Recognition of a phage tail tube protein by an antibody Fv

Target, a phage tail tube protein: MITSGVYPVFENKFKIGTATDTKVSIADLETFSVSMDNNVEEWTPMDTEGWIRRLMTGKAFTISLSGKRNVGDAGNDFVAGLSWKTGQNVTVPFEWEFPNGDKLAFSAVINVTTPGGGDSTNVDALEFDAMSDGKPTYTPKPTE

Starting Fv: VH: EVQLVESGGGLVQPGGSLRLSCAASGYTFIYDSIHWVRQAPGKGLEWVGYNFALFKLTNYNEKFKGRFTISSDKSKNTAYLQMNSLRAEDTAVYYCSRNLHDGKFDYWGQGTLVTVSS VL: DIQMTQSPSSLSASVGDRVTITCRASQAIDKFLAWYQQKPGKAPKLLIYSASSLQTGVPSRFSGSGSGTDFTLTISSLQPEDFATYYCQEGYKSPYTFGQGTKVEIK

Predicted structure:
Amino acid sequence: MITSGVYPVFENKFKIGTATDTKVSIADLETFSVSMDNNVEEWTPMDTEGWIRRLMTGKAFTISLSGKRNVGDAGNDFVAGLSWKTGQNVTVPFEWEFPNGDKLAFSAVINVTTPGGGDSTNVDALEFDAMSDGKPTYTPKPTE
Amino acid sequence: EVQLVESGGGLVQPGGSLRLSCAASGYTFIYDSIHWVRQAPGKGLEWVGYNFALFKLTNYNEKFKGRFTISSDKSKNTAYLQMNSLRAEDTAVYYCSRNLHDGKFDYWGQGTLVTVSS
Amino acid sequence: DIQMTQSPSSLSASVGDRVTITCRASQAIDKFLAWYQQKPGKAPKLLIYSASSLQTGVPSRFSGSGSGTDFTLTISSLQPEDFATYYCQEGYKSPYTFGQGTKVEIK
Repeated sequence: MITSGVYPVFENKFKIGTATDTKVSIADLETFSVSMDNNVEEWTPMDTEGWIRRLMTGKAFTISLSGKRNVGDAGNDFVAGLSWKTGQNVTVPFEWEFPNGDKLAFSAVINVTTPGGGDSTNVDALEFDAMSDGKPTYTPKPTE
Repeated sequence: EVQLVESGGGLVQPGGSLRLSCAASGYTFIYDSIHWVRQAPGKGLEWVGYNFALFKLTNYNEKFKGRFTISSDKSKNTAYLQMNSLRAEDTAVYYCSRNLHDGKFDYWGQGTLVTVSS
Repeated sequence: DIQMTQSPSSLSASVGDRVTITCRASQAIDKFLAWYQQKPGKAPKLLIYSASSLQTGVPSRFSGSGSGTDFTLTISSLQPEDFATYYCQEGYKSPYTFGQGTKVEIK
């Protein structure tokens, strides 16, 4: 059965953890965006009459996530806890579940850009990037 | 500095019970999982299970079914392995180890010996 | 469960030799493989994580390579303190499993 449609942003779900089978949801995320960080090489051979050739030689992507700091939520606390770590300590399993139930899992370098803050009357923000490290795994929703 | 110290091992008769402790220090206890790994005399390493206090998760090697229970007390920075219905094949050195992620066990305790014998 | 098979089970080597130990996983585990060194009466010591990353404080003569199902630990020039048992371990998913071990002996 094939379904098509449009879905609200809130039907996208994000999980973070320490292993492929050890992940939790991150509460109070509000927005996300995805950017592709591809590398394309160019050259102009002598036998192409001045026409440029191109080849994509690298692929990476970044998911930028913004929301509220929810102290006490396991996933939210886990992300915030990465703020003060470096190196391999911030490279963790991350998962994006699409509205149709398909999943994209990858090793992510977590760059926390806003571990809290704002005006005294605002709710604390949590903002971070999940930057791909290696090839992701795409898993279609199981049929039935 | 990160330290893990196991205690509670000893001699116990078949069918008996024993509770092992793993006292952790030198890091924020709830942010990393504590795993139990055992090694029978002259044998290799066997993963028993873990507790992850922040995620409120506990998981086990299915081999140990309902005989072993893993828990923690975050106010004491301590993980526990409760072993029931012990058998001779459970004789081993039991280690606790910190896992940061992806099965990376970077710090290990010294181990505590459990001997199950008449 | 993922099965980890090490080869060889034991080997004899001289100081200065290049030693290679292999580990095969029963299914693809990406780069999620660690190598440990264990001496008698001691806890295992992490050498390599993520297949090829050297743990802090581990001598550079140790190196790891591989991805997917086939992995290798190499000691470029064996030293007297390197005579020990070496284990690979998959970190892909629970239950985490170890190889059966490779004993490296003098001569």

Antibody residues are marked VH or VL and numbered sequentially along each chain; unmarked residues belong to the target. All structures and binding outcomes described here came from computation, and none was measured.

The site combined a strand and loop running from Ile16 to Val24, a helical face bearing Ala74, Asp77 and Phe78, and a stretch from Gln88 to Pro93. In the starting model, CDR-H2 covered the helical face, CDR-H3 lay between Thr18 and the Gln88 stretch, and CDR-L3 met Thr20 and Asp21. VL Lys31 formed a salt bridge with Asp133. Each variant was compared with the working design, the best found up to that point.

The first variant combined VH Tyr31 to Leu, VH Phe52 to Trp and VH Phe55 to Ile, and predicted binding was greatly reduced. VH Tyr31 had been peripheral, but VH Phe52 had rested against Thr18 and Phe78, and VH Phe55 against Gly17, Thr22, Val24, Ala74 and Phe78. The variant could not be placed reliably on the target. Reshaping this largely nonpolar contact may have spoiled the fit, though no single substitution could be blamed.

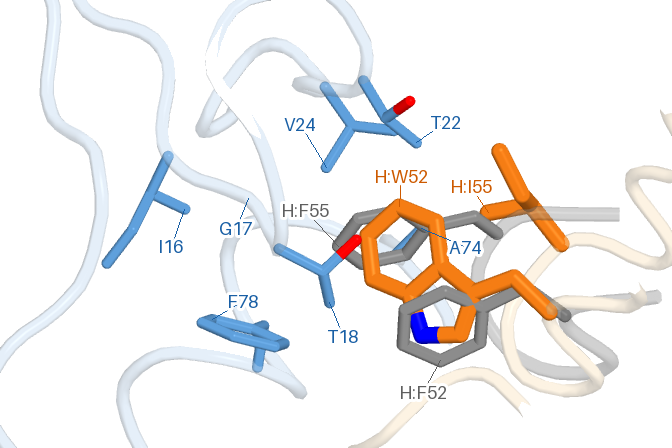
VH Phe52 to Trp and VH Phe55 to Ile near Thr18, Val24 and Phe78, with old side chains gray, new ones orange and target residues blue. Throughout, dashed lines are the polar contacts of just the one model drawn; the discussion ignores those that don't recur across predictions.

VH His101 to Phe, in CDR-H3, was strongly disfavored by the calculation. The histidine had lain against Thr18 and Val92 while hydrogen bonding to the backbone of Gln88 and Thr91. A phenyl ring cannot make those bonds, which may be why no dependable complex emerged.

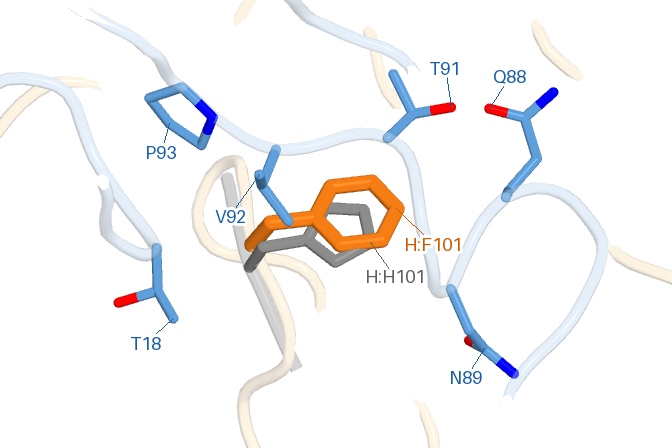
VH His101 to Phe beside Thr18, Gln88, Thr91 and Val92.

A variant carrying VH Phe55 to Tyr, VL Ser53 to His and VL Lys93 to Leu was predicted to bind far more weakly. Its position on the target was uncertain. VL Ser53 had only grazed Gln88, and VL Lys93 the Thr20–Asp21 loop. A hydroxyl added to the closely packed VH Phe55 was a plausible cause, but was not tested alone.

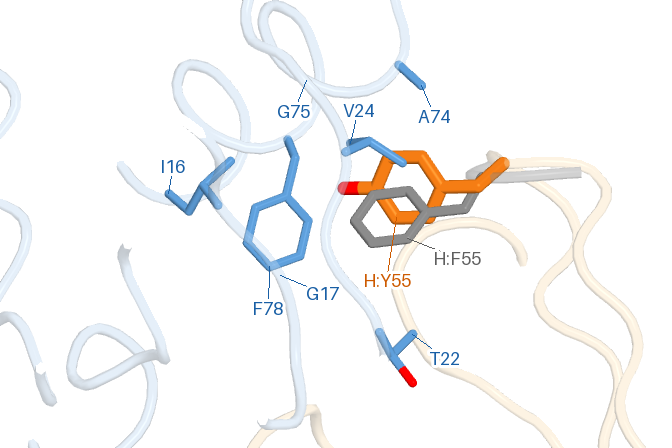
VH Phe55 to Tyr, overlaid on the working design's pose, near Val24, Ala74 and Phe78.

With VL Tyr96 to Leu, in CDR-L3, predicted binding fell sharply and no reliable arrangement was found. The tyrosine had made only marginal contact with Ala19 and Asp21, too little to explain the loss. It may have supported the neighboring antibody loops.

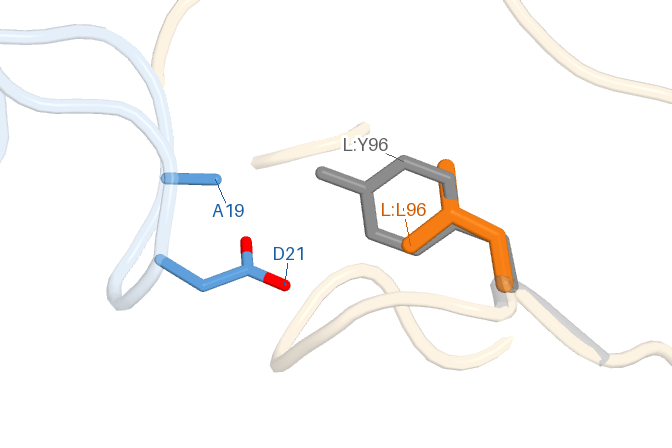
VL Tyr96 to Leu, overlaid on the working design's pose, near Ala19 and Asp21.

VL Ser94 to His also greatly reduced predicted binding. The serine had hydrogen bonded to Asp21 through both its backbone and its hydroxyl. The variant gave no trustworthy pose, perhaps because an imidazole was too large to preserve this close pairing.

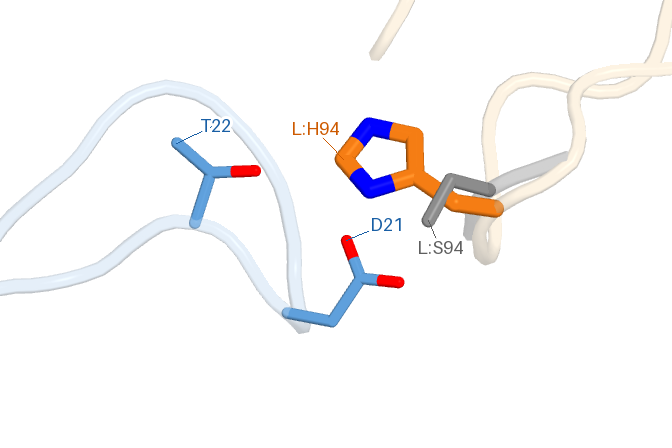
VL Ser94 to His beside Asp21 and Thr22.

VH Asp102 to Phe improved predicted binding. The aspartate had contributed only a main-chain hydrogen bond to the backbone of Thr18. Phenylalanine kept that bond and spread its ring across Thr91, Val92, Pro93 and Ser107, an uncharged surface that probably suited a hydrophobic group better than a carboxylate. This variant became the working design.

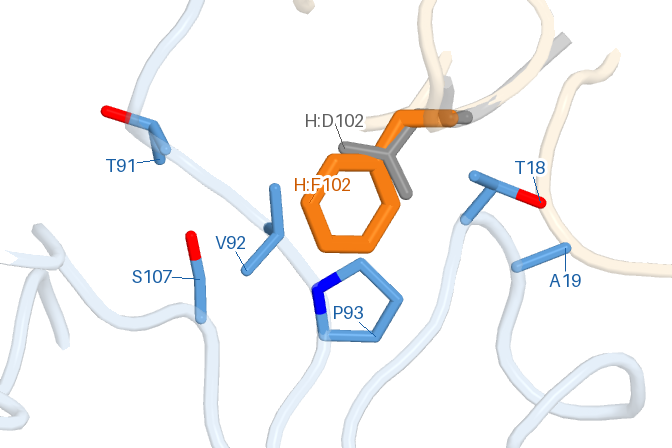
VH Asp102 to Phe among Thr18, Thr91, Val92, Pro93 and Ser107.

The combination of VH Lys104 to Arg, VL Tyr49 to Asn and VL Ser50 to Phe was predicted to bind more tightly. Where the lysine had scarcely reached the target, arginine lay along Gln88 and hydrogen bonded to its backbone and to Asn89. VL Asn49, a framework residue, replaced the tyrosine's packing on Gln88 with a hydrogen bond. VL Phe50 covered Gln88 and Thr91, where the serine had offered little. VL Ser53 also gained a bond to Gln88, while VH His101 lost its bond to Thr91. Fuller engagement of Gln88 probably helped, and all three substitutions were carried forward.

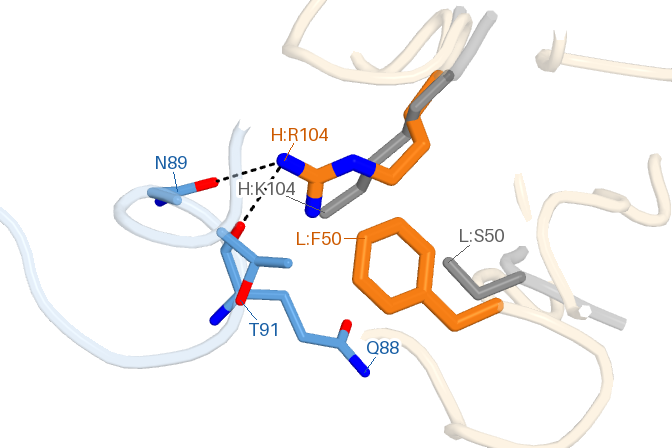
VH Lys104 to Arg and VL Ser50 to Phe around Gln88, Asn89 and Thr91.

VH His101 to Asn was favored by the calculation and entered the working design. By then the histidine was touching Thr18, Phe78, Asn89 and Val92 and bonding to the backbone of Asn89. The smaller asparagine kept contact with Asn89 and Val92 and bonded instead to the backbone of Gln88 and Thr91, although VH Arg104 lost its own bond to Gln88. Together with the phenylalanine result, this suggested that hydrogen bonding mattered more here than bulk.

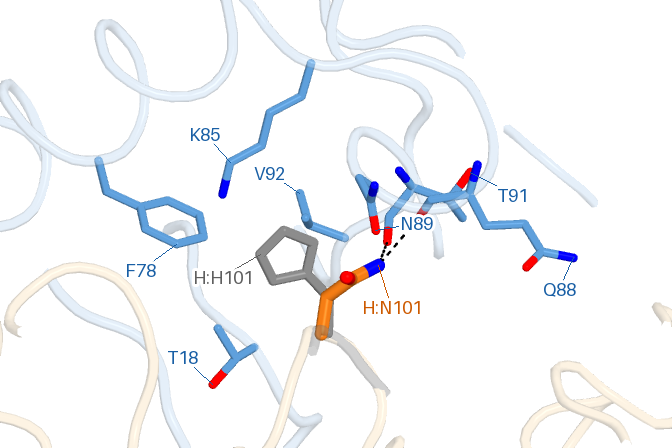
VH His101 to Asn beside Gln88, Asn89, Thr91 and Val92.

After VH Phe102 to Ile, predicted binding was much weaker. Isoleucine kept the Thr18 bond and touched Thr91, Val92 and Pro93, but no longer reached Ser107. VH Asn101 shifted a bond from Gln88 to Asn89, and VH Tyr50 gained one to Thr22. These modest changes did not account for so large a loss; a β-branched side chain may have fitted poorly where a flat ring had lain.

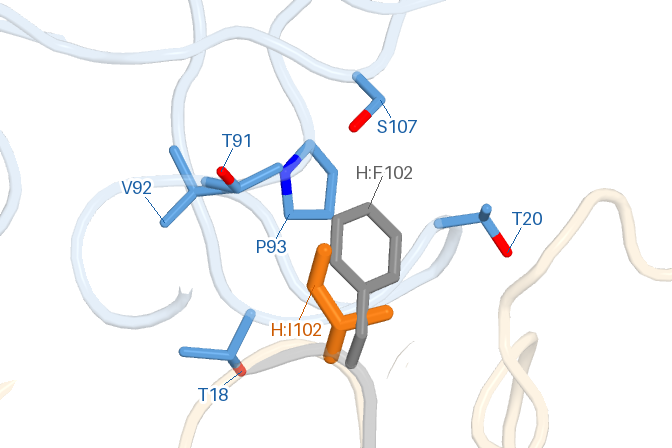
VH Phe102 to Ile against Thr91, Val92, Pro93 and Ser107.

VH Leu54 to Phe, in CDR-H2, reduced predicted binding. Leucine had fitted against Ala74 and Phe78, whereas the ring met Asp77 and Phe78. VH Tyr50 gained a bond to Thr22, but VH Phe55 lost contact with that residue. The larger side chain apparently traded a nonpolar partner for a charged one and disturbed its neighbor.

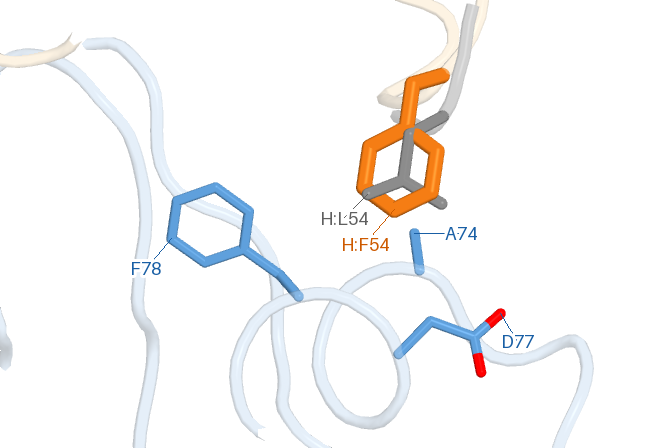
VH Leu54 to Phe beside Ala74, Asp77 and Phe78.

The reversion of VL Phe50 to Ser was disfavored. Contact with Gln88 and Thr91 at this position disappeared, VH Phe102 drew away from Val92 and Pro93, and VH Asn101 lost its packing against Asn89. New contacts from VH Phe52 and VL Phe32 did not compensate. This variant isolated the ring's contribution and suggested that it also helped to seat CDR-H3.

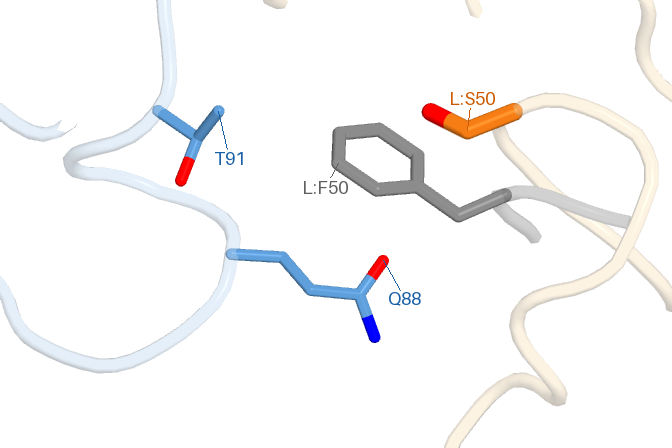
VL Phe50 to Ser near Gln88 and Thr91.

Together, VH Phe55 to Met, VL Asn49 to Asp and VL Phe50 to Tyr gave a variant predicted to bind more weakly. Methionine retained Val24 and Phe78 but gave up Gly17, Thr22 and Ala74. The aspartate lost the hydrogen bond to Gln88, while the tyrosine covered Gln88 and Thr91 as phenylalanine had. Other contacts shifted too, so the thinner packing and the missing bond remained only likely contributors.

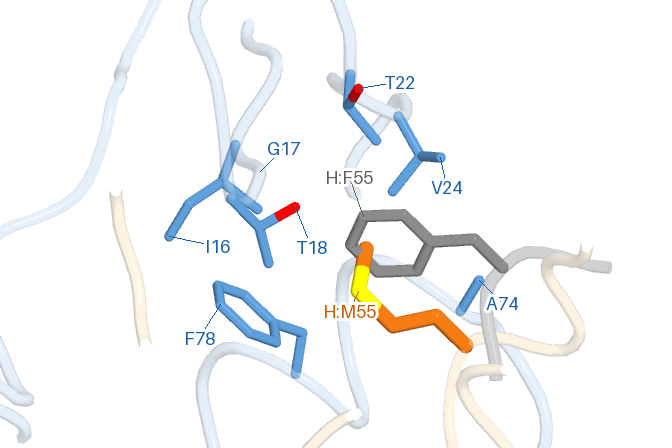
VH Phe55 to Met among Gly17, Thr22, Val24, Ala74 and Phe78.

VL Phe32 to Tyr, in CDR-L1, reduced predicted binding. Either ring merely brushed Ser107, but VH Arg104 lost its packing against Gln88 and VL Phe50 its contact with Thr91. The hydroxyl may therefore have acted indirectly, by displacing neighbors.

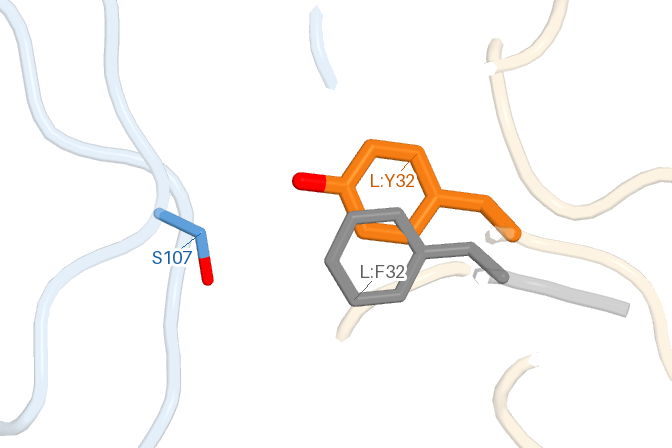
VL Phe32 to Tyr near Ser107.

VH Tyr50 to Phe left predicted binding essentially unchanged, and was not adopted. Both residues made only slight contact with Thr22. The tyrosine's hydrogen bond to that residue had come and gone among the models and seemed to contribute little.

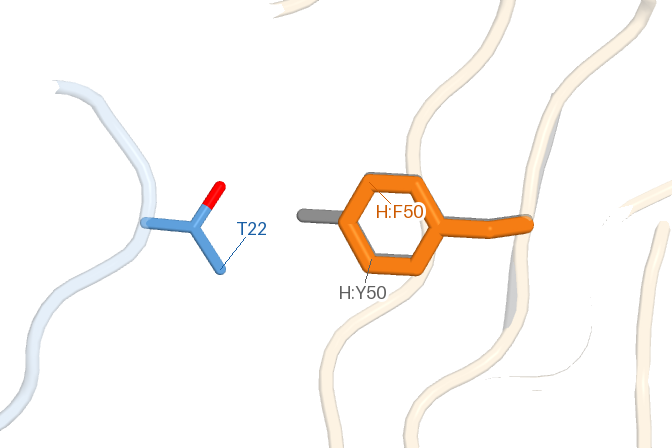
VH Tyr50 to Phe near Thr22.

VH Phe102 to Met was disfavored by the calculation. The main-chain bond to Thr18 survived, but the flexible side chain packed only against Pro93, leaving Thr91, Val92 and Ser107. A regained bond from VH Tyr50 to Thr22 did not make up the difference. As with isoleucine, hydrophobicity alone appeared insufficient.

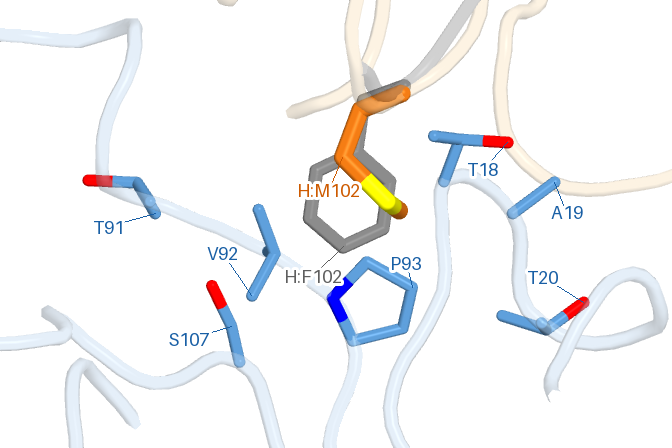
VH Phe102 to Met near Thr18, Thr91, Val92, Pro93 and Ser107.

The best design thus carried VH His101 to Asn, VH Asp102 to Phe, VH Lys104 to Arg, VL Tyr49 to Asn and VL Ser50 to Phe. Its interface was modelled with confidence, and it was predicted to bind far more tightly than the starting Fv.

Final Fv: VH: EVQLVESGGGLVQPGGSLRLSCAASGYTFIYDSIHWVRQAPGKGLEWVGYNFALFKLTNYNEKFKGRFTISSDKSKNTAYLQMNSLRAEDTAVYYCSRNLNFGRFDYWGQGTLVTVSS VL: DIQMTQSPSSLSASVGDRVTITCRASQAIDKFLAWYQQKPGKAPKLLINFASSLQTGVPSRFSGSGSGTDFTLTISSLQPEDFATYYCQEGYKSPYTFGQGTKVEIK

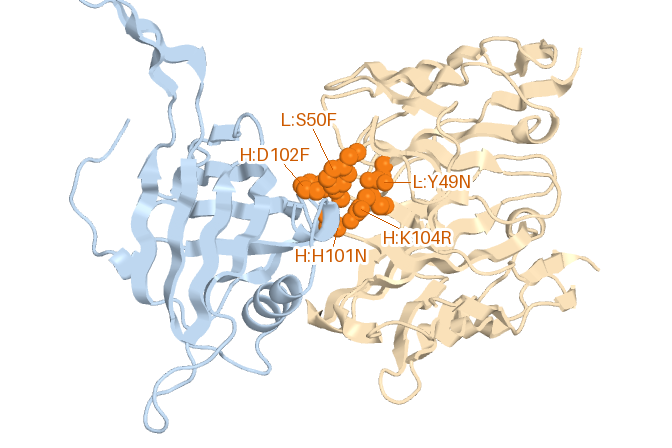
The final complex, with the target pale blue, the Fv pale orange and side chains that differ from the start shown as orange spheres.

For this target, the predictions favored phenylalanine at VH 102, lying over Thr91 to Pro93 and Ser107, and at VL 50, covering Gln88 and Thr91. Between the target's Gln88 and Thr91 backbone groups, they favored a compact hydrogen-bonding residue, VH Asn101. VH Arg104 and VL Asn49 supplied further polar partners for Asn89 and Gln88, though neither was tested alone. The best model also kept VH Leu54 and VH Phe55 on the nonpolar patch around Ala74 and Phe78, VH Phe52 on Thr18, VL Tyr92 on Thr20, the small VL Ser94 at Asp21, and the VL Lys31 salt bridge to Asp133.

The calculations disfavored a nonpolar ring at VH 101, aliphatic or acidic side chains at VH 102, and added bulk at VH 54 or VL 94. Every variant that altered VH Phe55 was also disfavored, although always in combination with other substitutions. Light contact did not make a position free to change: the predictions favored keeping both VL Tyr96 and VL Phe32.